Biochemist: The site on this Tlde1 domain-containing protein is mostly loop, with greasy side chains scattered among polar groups and a pair of arginines on a nearby helix. How does a minibinder displace water from such a mixed surface?

The target: MAWTYNQRTGTLTAPDGQLTATDGYSGAGQGRNNPAMESEANVGPIPRGTYQIRSARHSVHTGPVSMDLAPGTGTHTFGRSAFLIHGDNLTHTASHGCIILRREVREQINGSTDRKLIVQ

The starting binder: SEEERILALLQNEDFTLELFRKRFGPLSEAQIAYLRSEFIKYPHLEAYKRIMAMTPEEFRAAARAFNAQ

Predicted starting complex, target first:
């Protein structure tokens, strides 16, 4: 069972099908939530595919409840790397390809035994 | 460096607000809105320095003026 993040809408669905977030984003500027720019390093959203969600950590760079995303074998990352789920900054410009979600949503993910993410 | 450490903290909203809570005490939603407006107006390190240079009284007055529209 898997969490599902939609590149275009920024929505997150829990493994049980519950809509868990509607205000997520990934990517910067014109690439923010824009599937057409998925291959663009530092601008496009996290590429479609599967990822393993690592345990939350406190990062001095990305803040509390940061979770690394390890691309699955069949996921095409276009040479892009360093994907995470992490929190926002004050200006809502925290992503260059990472998934930004509210603290409550990140804590829900970290409390789950389901550690697979599908980006579609 | 200390500026590099501060800049890293400013990339996360929870860390950023805690820096200002340490300086100014509990923050109202109106005060947070003011902080957000300054971080939109200036580069993040510059916004931080401008606000941290205020006294608590100056900060409260600036936030009130911002929200008085």
């Amino acid at each position: 069972m898997a969490w599902t993040y939609n590149q275009r809408t920024g929505t997150l669905t829990a493994p049980d099908g519950q809509l868990t977030a509607t205000d997520g984003y990934s990517g910067a500027g014109q690439g923010r939530n824009n599937p057409a720019m998925e291959s663009e390093a530092n601008v496009g959203p996290i590429p479609r595919g599967t990822y393993q969600i690592r345990s939350a950590r406190h990062s001095v760079h990305t803040g509390p409840v940061s979770m690394d995303l390890a691309p699955g074998t069949g996921t095409h990352t276009f040479g892009r790397s360093a994907f995470l789920i992490h929190g926002d900054n004050l200006t809502h410009t925290a992503s260059h390809g990472c998934i930004i979600l509210r603290r409550e949503v990140r804590e829900q993910i970290n409390g789950s035994t389901d550690r697979k993410l599908i980006v579609q | 460096s200390e500026e590099e450490r501060i800049l890293a903290l400013l990339q996360n909203e929870d860390f950023t607000l805690e820096l200002f809570r340490k300086r100014f005490g509990p923050l109202s939603e109106a005060q947070i809105a003011y902080l957000r407006s300054e971080f939109i107006k200036y580069p993040h390190l510059e916004a931080y320095k401008r606000i941290m240079a205020m006294t608590p009284e100056e900060f409260r007055a600036a936030a009130r003026a911002f929200n008085a529209q």

Structural biologist: Nothing here comes from an assay; the structures and all effects on binding are computed. The binder's second helix meets the target's H58–P64 and D88–L90 loops, its third helix also meets L90, and its fourth reaches T91. Each mutant is built on the best design so far, the incumbent.

Biochemist: True or false: A8L with E13Q would favor binding.

Structural biologist: False; predicted binding is about the same, so the incumbent stays. In the first helix, L8 gains a contact with the target's H61. In the second, Q13 keeps glutamate's backbone hydrogen bond to the target's D88 and its contacts with N89 and L90, and now also rests against D88. The added contacts bring no evident gain.

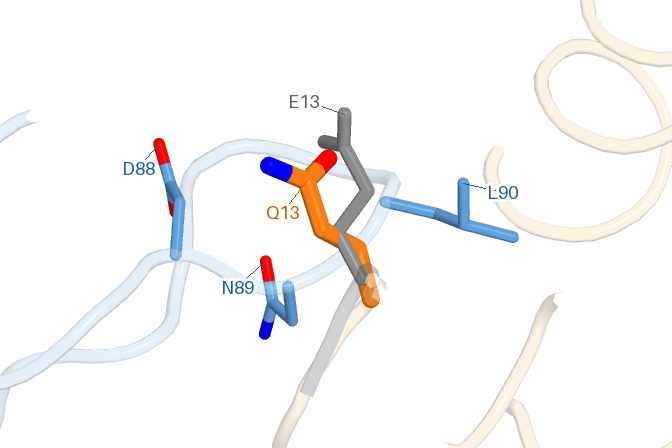
E13Q beside the target's D88, N89 and L90, with the old side chain gray, the new one orange and target residues blue. Each close-up shows one of several predicted models, with close polar atoms joined by dashes; the text counts only contacts that most of the models share.

Biochemist: Does H44F retain, exceed or fall short of the incumbent's binding?

Structural biologist: It far exceeds it in the prediction and becomes the incumbent. This fourth-helix histidine donates or accepts a hydrogen bond with the target's T91; phenylalanine instead lies against N89 and T91. Covering that surface with a nonpolar ring is probably worth more than a hydrogen bond that water can also supply.

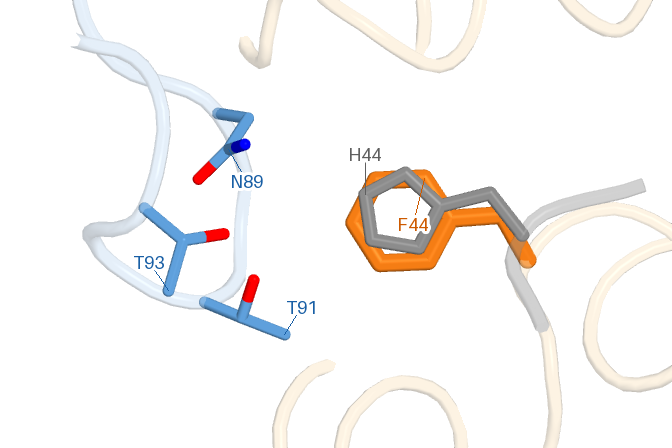
H44F with the target's N89, T91 and T93.

Biochemist: Would D14E strengthen the grip?

Structural biologist: Yes, the predicted grip is stronger, and E14 is carried forward. The second-helix D14 pairs with the target's R103 in the starting design, but in the incumbent it only touches P64. Glutamate forms salt bridges with R103 and R106, although the binder's E13 loses some contact with D88. The extra methylene presumably brings the charge within reach of both arginines.

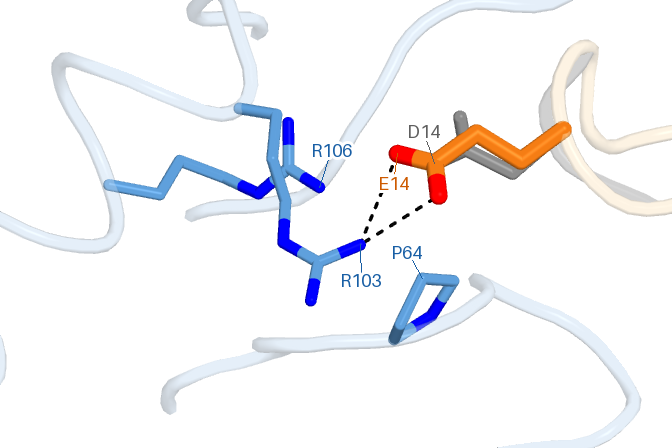
D14E with the target's P64, R103 and R106.

Biochemist: Does L17F reduce binding?

Structural biologist: No, modelled binding holds, and the incumbent stays. Either side chain at this second-helix position meets the target's L90, and the binder's E13 regains its contact with D88. Extra bulk seems to add little here.

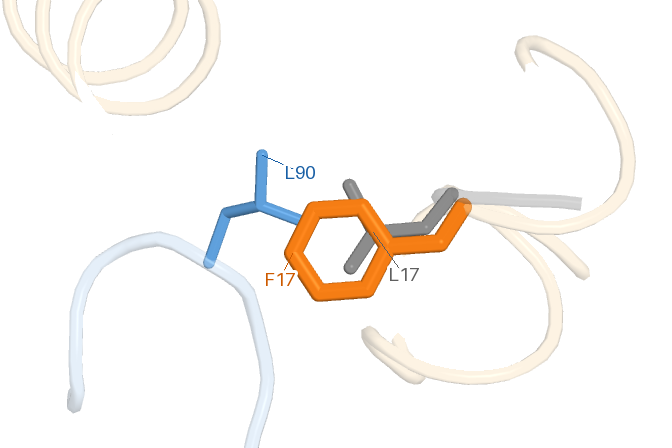
L17F with the target's L90.

Biochemist: How would you classify binding with L17R and F44H: increased, decreased or unchanged?

Structural biologist: Greatly decreased, by prediction. R17 has no steady contact with the target, and the binder's T16 also leaves L90. H44 trades the ring's contacts with N89 and T91 for the old hydrogen bond. Both substitutions make a nonpolar position polar, and this mutant cannot apportion the loss.

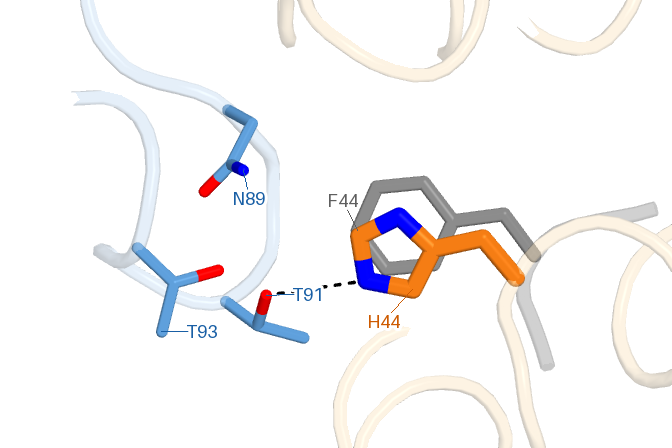
F44H with the target's N89, T91 and T93.

Biochemist: True or false: F15M would favor binding.

Structural biologist: False; it is predicted to disfavor it. From the second helix, F15 spreads across the target's H58, S59, V60, G63 and P64. Methionine keeps only H58 and G63, suggesting that a narrow, flexible chain covers this loop less well than a flat ring.

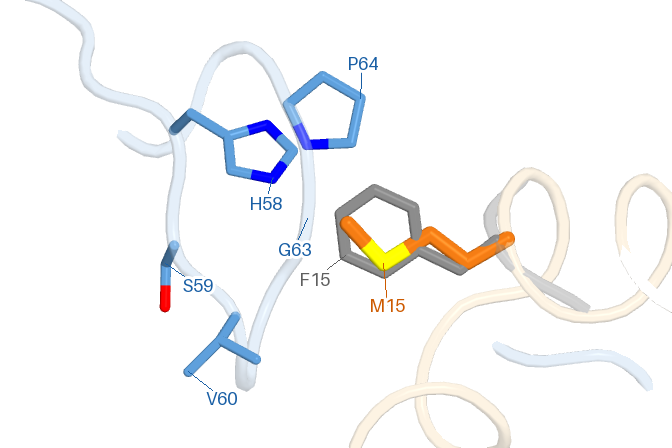
F15M with the target's H58, S59, V60, G63 and P64.

Biochemist: Does F15W match, beat or trail the incumbent?

Structural biologist: It roughly matches it in predicted binding, so F15 stays. Tryptophan keeps the target's V60, G63 and P64, gives up H58 and hydrogen-bonds to the S59 backbone. The binder's N12 gains contact with T62 while its L17 leaves L90. The gains and losses seem to cancel.

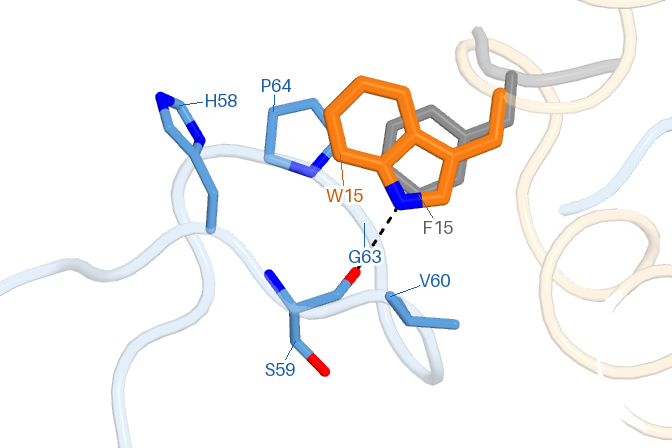
F15W with the target's H58, S59, V60, G63 and P64.

Biochemist: Would F44H alone tighten the hold?

Structural biologist: No, it greatly weakens the modelled hold. The hydrogen bond to the target's T91 again replaces the phenyl ring's contacts with N89 and T91. This substitution suffices for a large loss, so the earlier pairing tells us little about L17R.

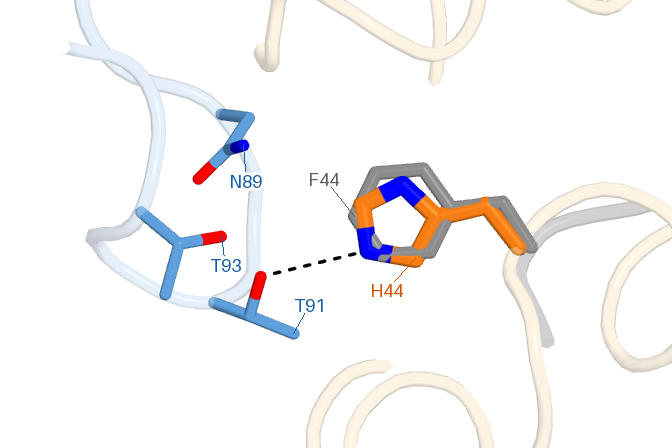
F44H with the target's N89, T91 and T93.

Biochemist: Does F15L with F39L reduce binding?

Structural biologist: Yes, predicted binding drops sharply. In the incumbent, F15 covers the target's H58–P64 loop and the third-helix F39 meets L90. With leucine at both, the binder has no reliable placement, so I can neither describe new contacts nor single out either substitution.

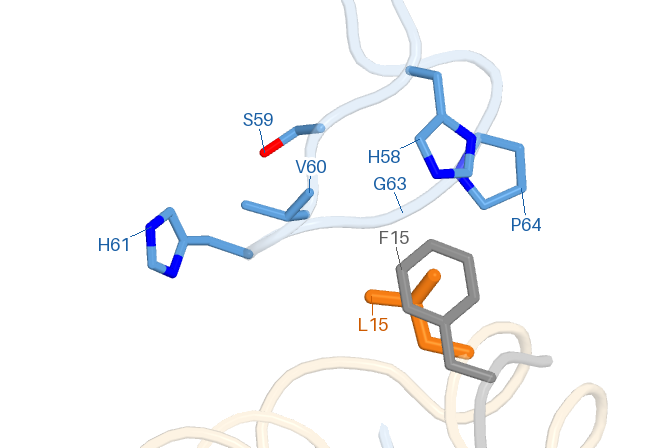
F15L with the target's H58, S59, V60, H61, G63 and P64.

Biochemist: Is binding increased, decreased or unchanged with L35R?

Structural biologist: It is predicted to be greatly decreased. The third-helix L35 only grazes the target's L90. Arginine makes fuller contact, but the binder's L17 and R36 both stop resting against that leucine. A long, charged side chain may disrupt the cluster around it.

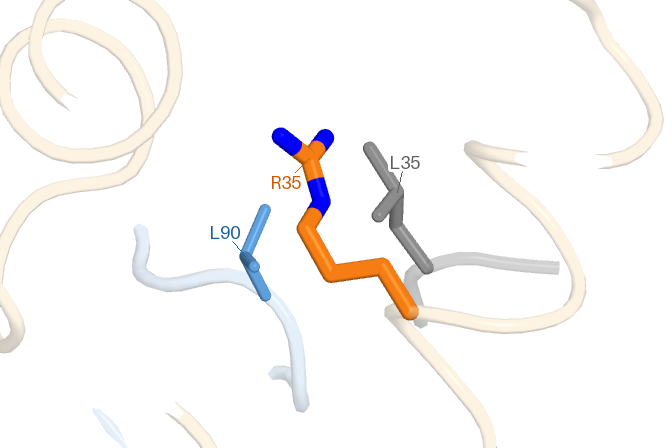
L35R with the target's L90.

Biochemist: True or false: F44M would favor binding.

Structural biologist: False; the prediction strongly disfavors it. Methionine keeps the target's N89 but loses T91. Being nonpolar is apparently not enough, and the ring's breadth probably matters too.

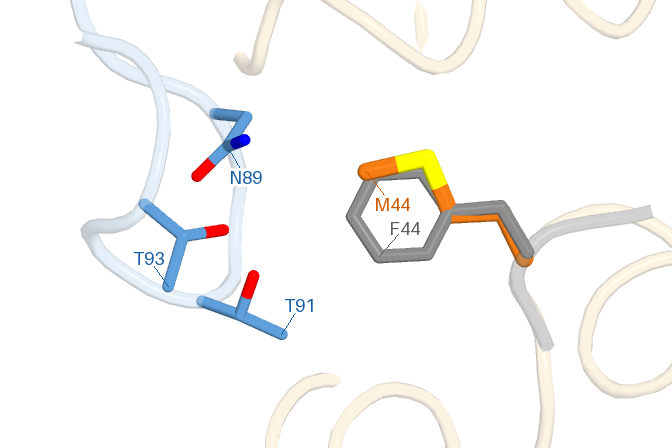
F44M with the target's N89, T91 and T93.

Biochemist: Does F15I retain, exceed or fall short of the incumbent's binding?

Structural biologist: It is expected to fall short. Of the target loop that phenylalanine covers, isoleucine reaches only V60, and a new contact between the binder's N12 and T62 does not compensate. A short, branched side chain seems unable to span the loop.

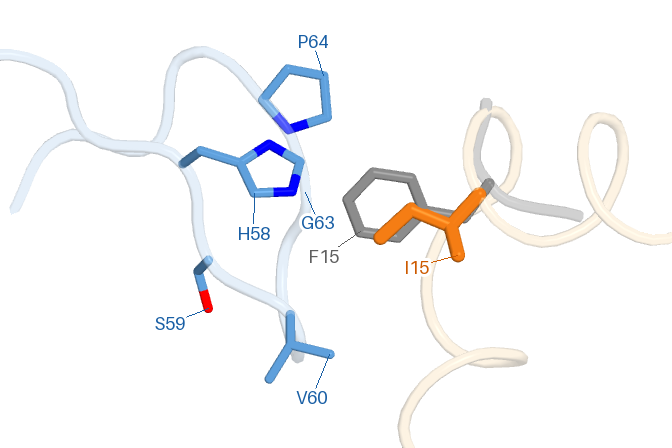
F15I with the target's H58, S59, V60, G63 and P64.

Biochemist: Would E13G with L17A strengthen the grip?

Structural biologist: No, the predicted grip is far weaker, and the binder's position becomes uncertain. The pair strips away side chains that meet the target's N89 and L90, and glycine may also loosen the helix whose backbone bonds to D88. Their separate effects are unknown.

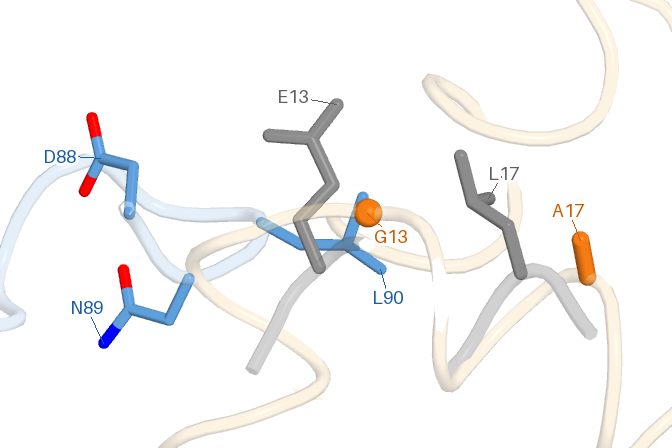
E13G and L17A, laid onto the earlier design's pose, with the target's D88, N89 and L90.

Biochemist: Does F39I reduce binding?

Structural biologist: Yes, severely in the prediction, which finds no dependable arrangement for the complex. F39 rests against the target's L90. Isoleucine may fail to reach it or may unsettle the binder's own helices, but there are no trustworthy contacts to decide between these.

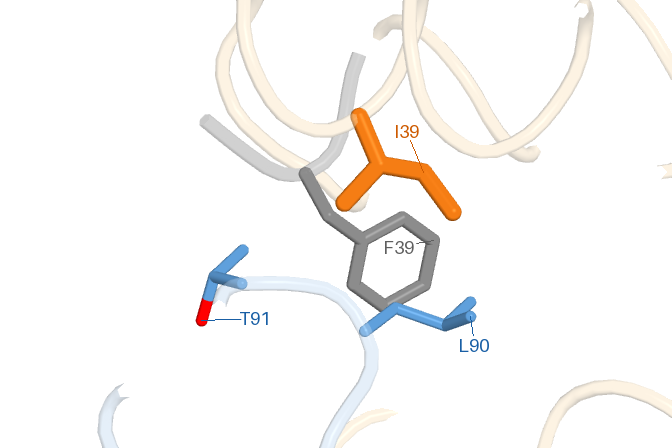
F39I with the target's L90 and T91.

Biochemist: How would you classify the effect of F15P on binding?

Structural biologist: As a predicted decrease. Proline merely brushes the target's P64, leaving the rest of the ring's footprint bare. The binder's N12 gains contact with T62 and a hydrogen bond to the G63 backbone, apparently too little to replace the ring.

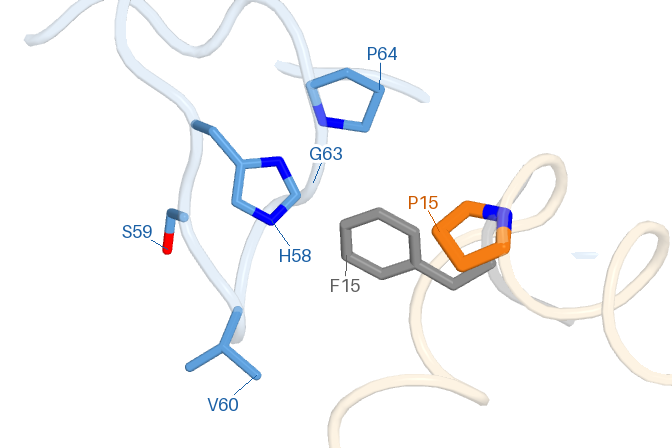
F15P with the target's H58, S59, V60, G63 and P64.

Biochemist: True or false: F44R would favor binding.

Structural biologist: False; computed binding is far poorer. Arginine only skims the target's N89 and T93 and loses T91. Its charged tip probably prefers water to the surface that phenylalanine covers.

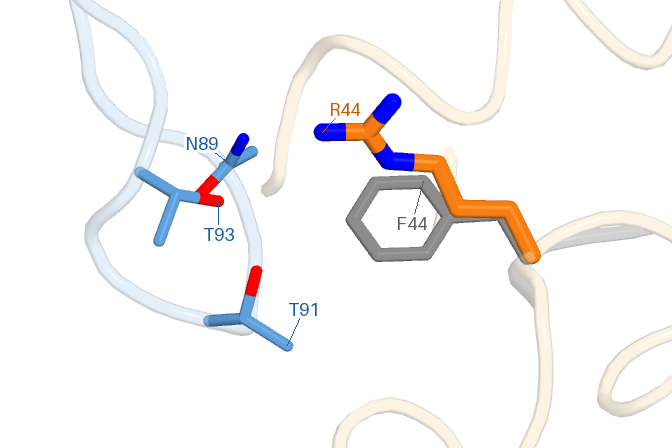
F44R with the target's N89, T91 and T93.

Biochemist: Does A8P with E13V match, beat or trail the incumbent?

Structural biologist: It beats it in predicted binding and takes its place. A8 only grazes the target's V60 and H61, whereas proline settles against H61. V13 keeps the backbone hydrogen bond to D88 and the contacts with N89 and L90, and also leans on D88, while the binder's T16 and L17 leave L90. Removing a negative charge beside D88 might help, but the A8L and E13Q mutant does that too and makes similar contacts without a gain. The contacts leave the improvement unexplained, and neither substitution can take the credit alone.

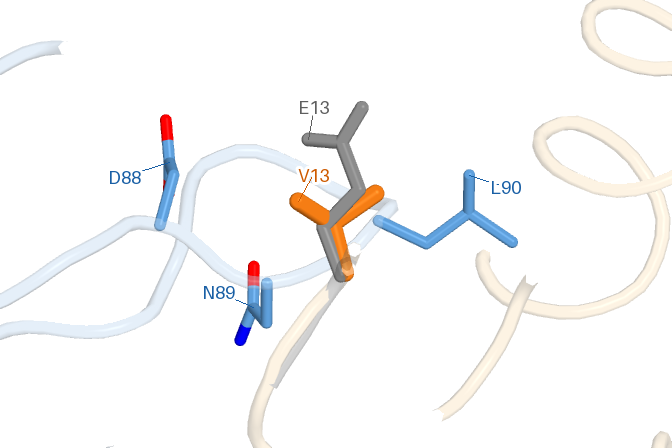
E13V with the target's D88, N89 and L90.

Biochemist: Which design is best overall?

Structural biologist: That one, carrying A8P, E13V, D14E and H44F. It has a confidently modelled interface and is predicted to bind far better than the start.

Its sequence: SEEERILPLLQNVEFTLELFRKRFGPLSEAQIAYLRSEFIKYPFLEAYKRIMAMTPEEFRAAARAFNAQ

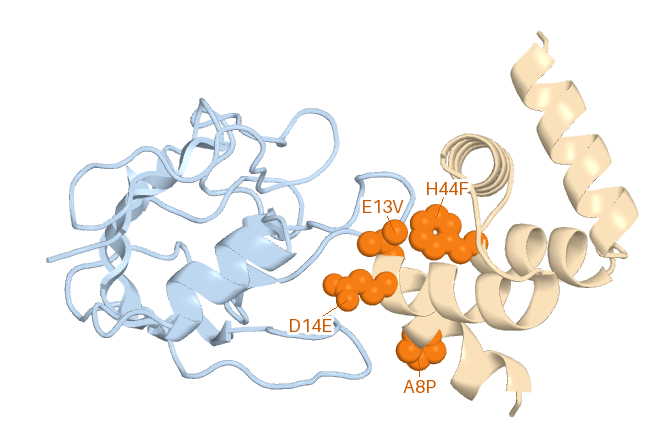
The final complex, with the target pale blue, the binder pale orange and side chains that differ from the start as orange spheres.

Biochemist: So what does this target want from a binder?

Structural biologist: The predictions favor phenylalanine at binder position 44 against the target's N89 and T91, a large aromatic ring at 15 across the H58–P64 loop, and glutamate at 14 to reach R103 and R106. Around the target's L90 they favor keeping the binder's F39 and L35, with leucine or phenylalanine at 17. In the final design, the binder's R36 bonds to the L90 backbone and its I40 meets T91, though neither is varied. Proline at 8 and valine at 13 are favored as a pair, with the backbone bond to D88 intact.

They disfavor histidine, methionine or arginine at 44, methionine, isoleucine or proline at 15, isoleucine at 39 and arginine at 35. Leucine at both 15 and 39 also fares badly, as does trimming 13 and 17 together.